# A minibinder on the strand edge and helices of an enoyl-CoA hydratase

The surface covered by this 70-residue minibinder had three parts: the edge of a β-strand, a largely hydrophobic patch formed by helices, and an adjoining polar loop. They belonged to an (R)-specific enoyl-CoA hydratase from Alphaproteobacteria.

Target sequence: MSLADVLTRNEFTWTPRQADFDAFARISGDDNPIHVDPAFSARTRFGRTVSHGMLLYARVFGHLEALYPGRKHDLQTLMFPNPSYADEELVLSFAESPDQPGRIMIEIRRSGDGAVTLSGTCDLGEMS

Starting binder: SGELILRYEKPNGDAVYVEKISEDYVTAKIIAAGERFRILMPVKEYEKPFRDNPQLLINKRHALKAWFYE

A model of the two together, with the target as the first chain:
């Protein structure tokens, strides 16, 4: 029995693509070249285009709607400690907080090295 | 608690409040469409592009729903 078996959790994978960054830039209006211009990004410390943090949360939002249908999302707290790159797989993990009823703990990690690209919580409210 | 360094409020109730909590980090509290977000970000990310265009933080929250429900 692993530690993961003791903590109830749901995990999903996702490999973002440059087309996802470009589409989110168009929809959001955030076209900062670090997300959409490979030549510009090659000259940054990242070396490549990186995802918007809120694109990562858009994927999380879809999973929360599927896992907890009809629940309100109250406070949502987010941190983006490391970049996510196109064509590199991410693991999204969801766990219910053992200490705070209704709080969902959320983490995204890069599959390749385990670096956290999103850490946060979503407080679920009543059924809407 | 941090020092409030940006207040951006719209008539429709959307808002961004940024507090500097250290030399390296700020928190951004975002109200968009009645929902509340709290994002911890590096000062350098806040300074470019969000300090001069806090509307982008609001737009990105609205884009999340458009992306999901398109």
């Amino acid at each position: 029995m692993s530690l993961a078996d003791v903590l109830t959790r749901n995990e999903f994978t996702w490999t973002p693509r440059q087309a996802d960054f470009d589409a989110f830039a168009r929809i959001s209006g955030d076209d900062n070249p670090i997300h959409v211009d490979p030549a510009f990004s090659a000259r940054t410390r990242f070396g490549r285009t990186v995802s918007h943090g809120m694109l990562l949360y858009a994927r999380v939002f879809g999973h929360l709607e599927a896992l907890y249908p009809g629940r309100k999302h109250d406070l949502q707290t987010l941190m983006f400690p490391n970049p996510s790159y196109a064509d590199e797989e991410l693991v999204l993990s969801f766990a219910e907080s053992p200490d705070q009823p209704g709080r969902i703990m959320i983490e995204i990690r890069r599959s390749g090295d385990g670096a956290v690209t999103l850490s946060g919580t979503c407080d679920l409210g009543e059924m809407s | 608690s941090g020092e409030l360094i940006l207040r951006y409020e719209k008539p429709n109730g959307d808002a961004v409040y940024v507090e500097k909590i250290s030399e390296d980090y700020v928190t951004a509290k975002i109200i968009a469409a009645g929902e509340r977000f709290r994002i911890l970000m590096p000062v350098k990310e806040y300074e470019k592009p969000f300090r001069d265009n806090p509307q982008l933080l609001i737009n990105k929250r609205h884009a999340l729903k458009a992306w999901f429900y398109e």

The binder's fourth strand paired with the target's backbone at Q76 and L78. Its second helix lay across target residues including F24, M54, Y57 and F61, and reached D30 in the loop. All structures and binding changes described here were computed from models of the interface, not measured. Each mutant was built on the incumbent, the best design up to that point, and compared with it.

## The paired strands

With E35M, the binder was predicted to bind far better. The glutamate had only grazed target Q76, whereas methionine lightly touched F61, H73 and D74 as well. Binder R36 gained a backbone hydrogen bond to target D74 and binder R61 met target M54, although binder I39 left target F80. Removing a negative charge near D74 may have eased the strand pairing. This mutant became the incumbent.

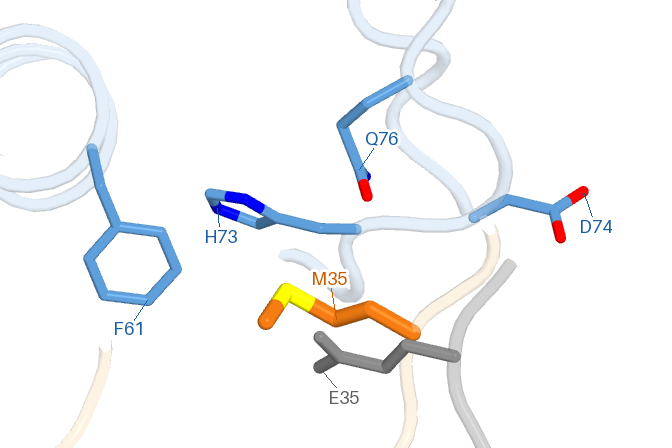
E35M beside target F61, H73, D74 and Q76, with the old side chain gray, the new one orange and target residues blue. The close-ups each come from a single predicted structure, whose polar contacts are dashed; some don't hold up in repeat predictions, and the text doesn't count them.

M35L left predicted affinity about the same. Leucine kept slight contact with target H73 and Q76, but the backbone bond from binder R36 to target D74 disappeared, so that bond alone probably did not explain the preceding gain. Methionine stayed.

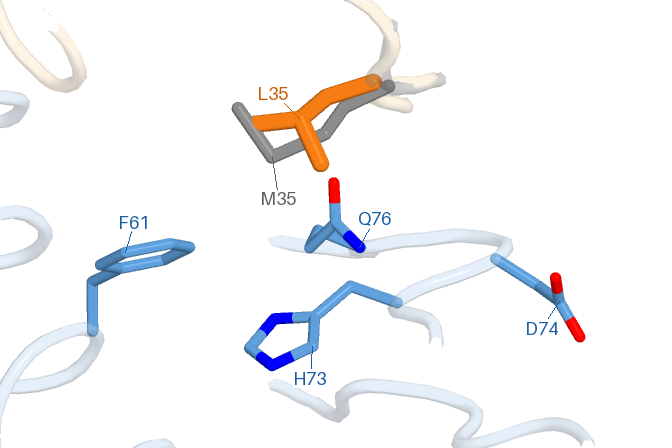
M35L with target F61, H73, D74 and Q76.

The calculation strongly disfavored F37L. Phenylalanine had rested against target M54, Y57, Q76 and L78, bridging helix and strand. The mutant could not be placed reliably, so its contacts were unknown; plausibly leucine was too small to fill that space.

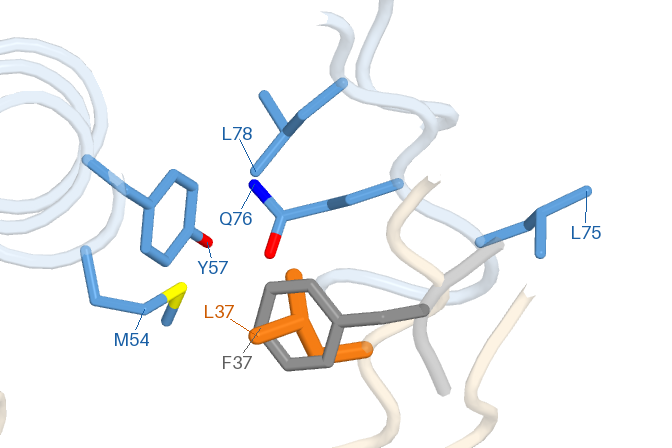
F37L with target M54, Y57, L75, Q76 and L78.

## The helical patch and neighboring strand

L64V made the modelled interaction stronger and was carried forward. Valine touched the same target residues as leucine: M54, Y57, A58 and F61. Binder L56 also gained contact with target G29, suggesting that the shorter side chain let the helix settle differently.

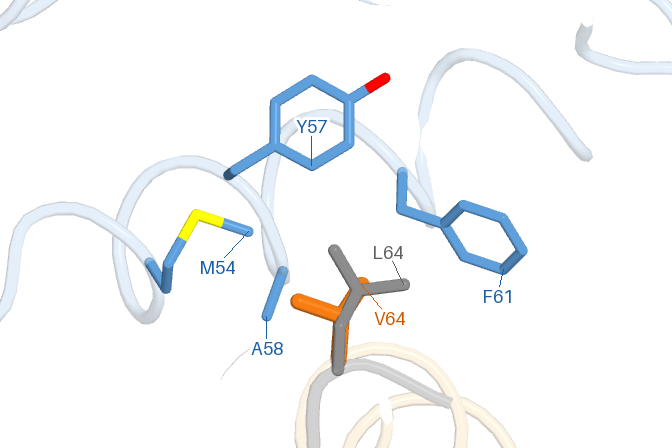
L64V against target M54, Y57, A58 and F61.

Together, L40M, K60M and V64I lowered predicted affinity. Binder position 40 kept its backbone bond to target L78 and its contact with M79, and position 64 kept its neighbors. Methionine at 60 still lay against target D30 and M54 but could not form lysine's salt bridge. No single mutation could be blamed, and none was kept.

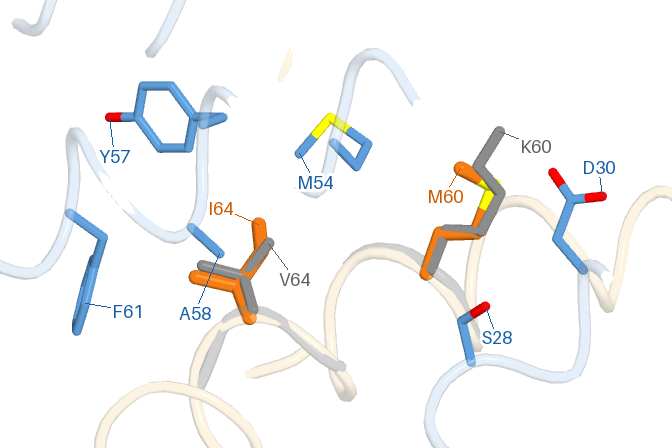
V64I and K60M among target S28, D30, M54, Y57, A58 and F61.

The I39M mutant was predicted to bind worse. Isoleucine had contacted target L78; methionine reached F80 too, and binder R36 added a hydrogen bond to the backbone of target D74. These gains did not explain the result, though β-branched isoleucine generally suits a strand better.

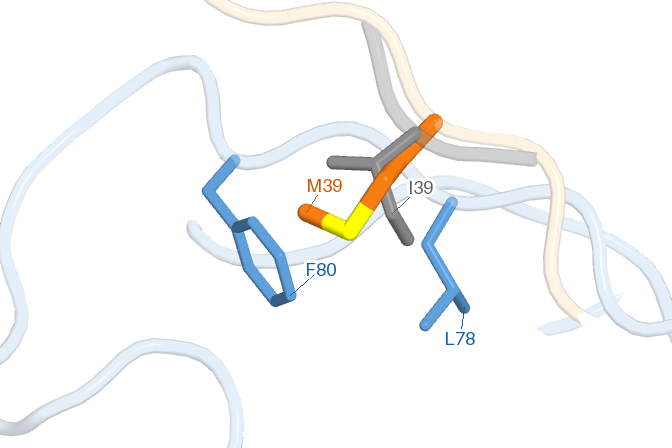
I39M beside target L78 and F80.

## Around the target's loop

N59H was expected to hurt considerably. Both asparagine and histidine merely brushed target S28, so the contacts offered no explanation for so large an effect.

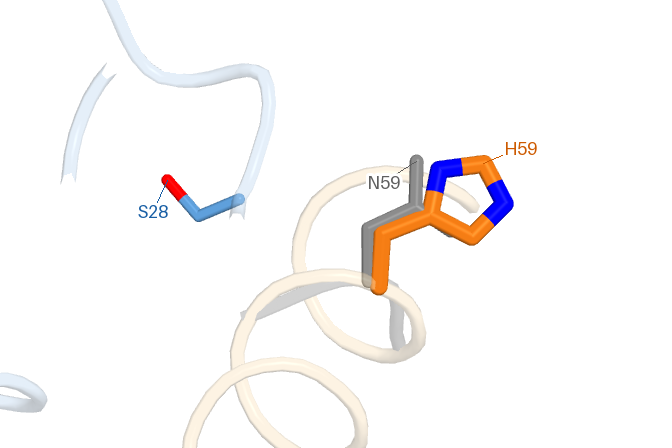
N59H near target S28.

After K60R, the modelled interaction became much weaker. Arginine preserved the salt bridge to target D30 and the contact with M54, but binder L56 lost target G29. The broad guanidinium group may have fitted poorly beside the loop despite carrying the same charge.

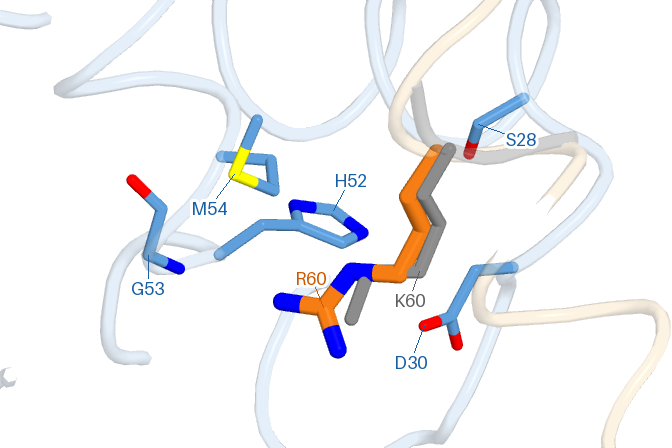
K60R with target S28, D30, H52, G53 and M54.

F50S, in the binder's first helix, gave far lower predicted affinity. Phenylalanine had made only marginal contact with target D30, and the serine mutant had no dependable binding geometry. The ring may have mattered mainly for supporting the binder's own fold.

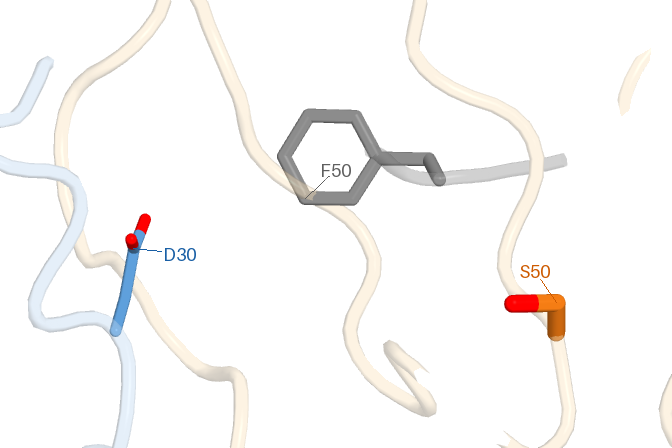
F50S near target D30, with the mutant laid onto the earlier design's pose.

## The flanks of the interface

The calculation was essentially indifferent to F68Y. Either ring sat against target F61, G62 and E65, and the added hydroxyl apparently contributed little. The incumbent kept phenylalanine.

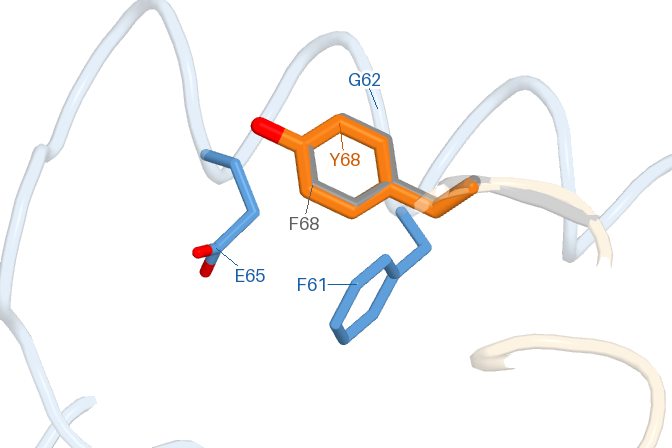
F68Y against target F61, G62 and E65.

R36Y was predicted to bind worse. Tyrosine retained the contact with target L75 and the backbone bond to Q76, but exchanged arginine's salt bridge with D74 for a backbone bond. That exchange may have been a poor one beside an acidic residue.

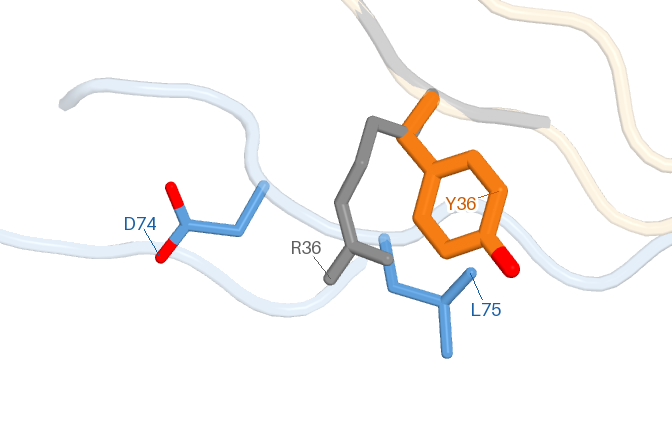
R36Y beside target D74 and L75.

The combination of R36Q, L56Y and A63S was heavily disfavored by the calculation. Glutamine likewise traded the salt bridge with target D74 for a backbone bond. Tyrosine at 56 gave up leucine's contacts with target G29 and D30, while serine at 63 kept target F24 and S28 but lost I27. Any of these losses could have contributed, and the incumbent stood.

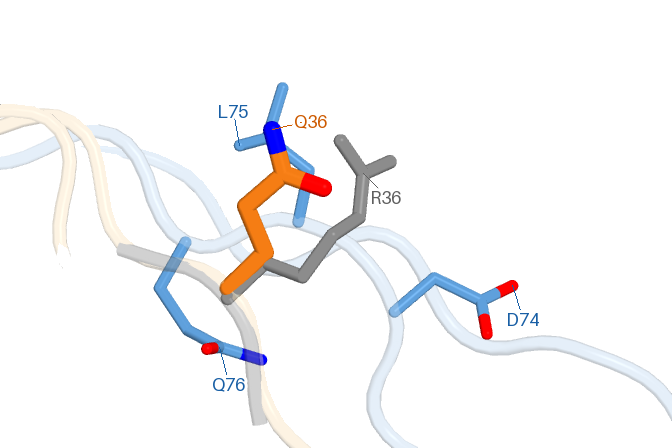
R36Q with target D74, L75 and Q76.

## Across the loop, strand and helices

K60L raised predicted affinity and gave a new incumbent. Leucine stayed against target D30 and M54 and added S28, although the salt bridge vanished and binder L56 lost target G29. A compact hydrophobic side chain may have suited this site better than lysine or arginine, since a salt bridge does not always repay the cost of drawing a charge out of water. Methionine had appeared here only alongside other mutations, so it offered no clean comparison.

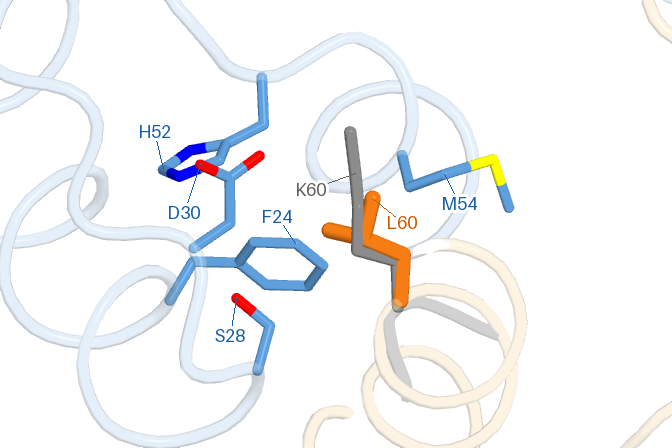
K60L among target F24, S28, D30, H52 and M54.

R38E, P49N and R61A were jointly expected to help, and all three were carried forward. Glutamate at 38 kept the backbone bonds to target Q76 and L78 and the contact with L75, but lost T77. Asparagine at 49 hydrogen-bonded to target N32, where proline had made no lasting contact, and alanine at 61 largely withdrew from target M54. Binder R36 also gained a hydrogen bond to target Q76, and binder I39 shifted from target L78 to F80. The credit could not be divided among the mutations.

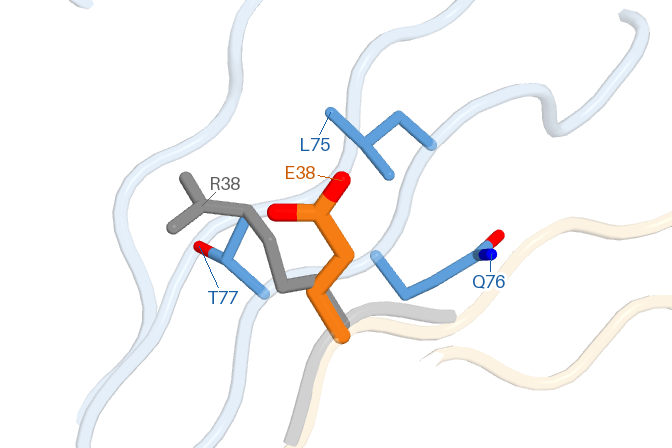
R38E beside target L75, Q76 and T77.

W67Y made little difference to the modelled interaction. Tryptophan had covered target D20, A23, F24, I27, L55 and A58. Tyrosine lost A23 and instead hydrogen-bonded to D20, perhaps compensating for its smaller ring. Tryptophan remained.

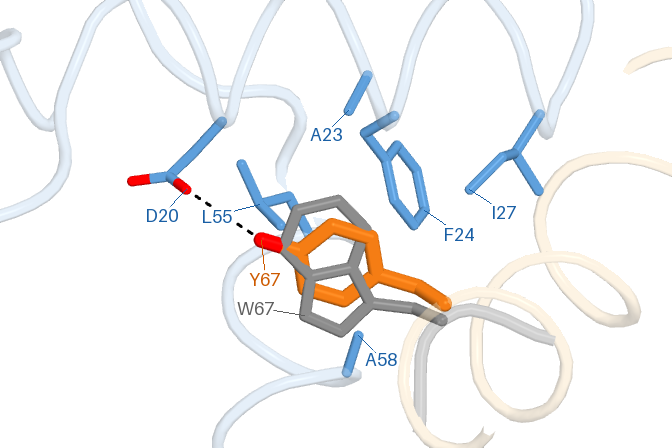
W67Y with target D20, A23, F24, I27, L55 and A58.

A mutant combining R36E, L56Y and V64W was predicted to bind far worse. Glutamate at 36 lost the backbone bond to target D74, tyrosine at 56 added a hydrogen bond to target D30, and tryptophan met the same residues as valine. Binder M35, N49 and L60 parted from target F61, N32 and S28, respectively. Charge repulsion near D74 or excess bulk at binder position 64 could have shifted the interface, but neither was isolated.

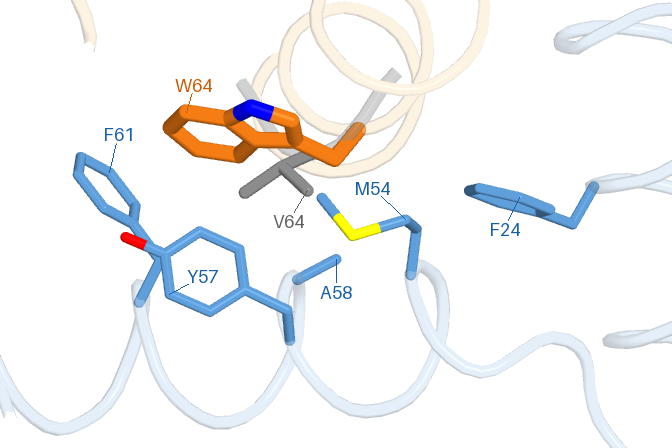
V64W against target F24, M54, Y57, A58 and F61.

## The whole interface

The best design carried E35M, R38E, P49N, K60L, R61A and L64V. It was predicted to bind far better than the start, and its interface was modelled with confidence.

Best binder: SGELILRYEKPNGDAVYVEKISEDYVTAKIIAAGMRFEILMPVKEYEKNFRDNPQLLINLAHAVKAWFYE

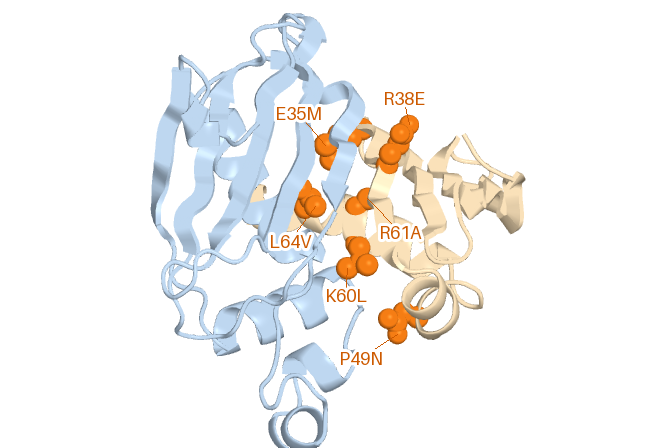
The whole complex, with the target pale blue, the binder pale orange and side chains that differ from the start as orange spheres.

Along the target's strand, the predictions favored backbone pairing through binder positions 36, 38 and 40. The preferred side chains there were methionine or leucine at 35, arginine at 36, phenylalanine at 37 and isoleucine at 39. Against the target's helices and loop, they favored compact hydrophobic residues, with leucine at binder position 60 and valine at 64 beside the retained alanine at 63. Aromatic rings completed that face: tryptophan or tyrosine at 67, and phenylalanine or tyrosine at 68. Binder E38, N49 and A61 were supported only as a set.

The clearest things to avoid in the binder, by these predictions, were glutamate at 35, leucine at 37, serine at 50, histidine at 59 and arginine at 60. Side chains larger than valine at 64 also looked unpromising, although only leucine was compared in isolation.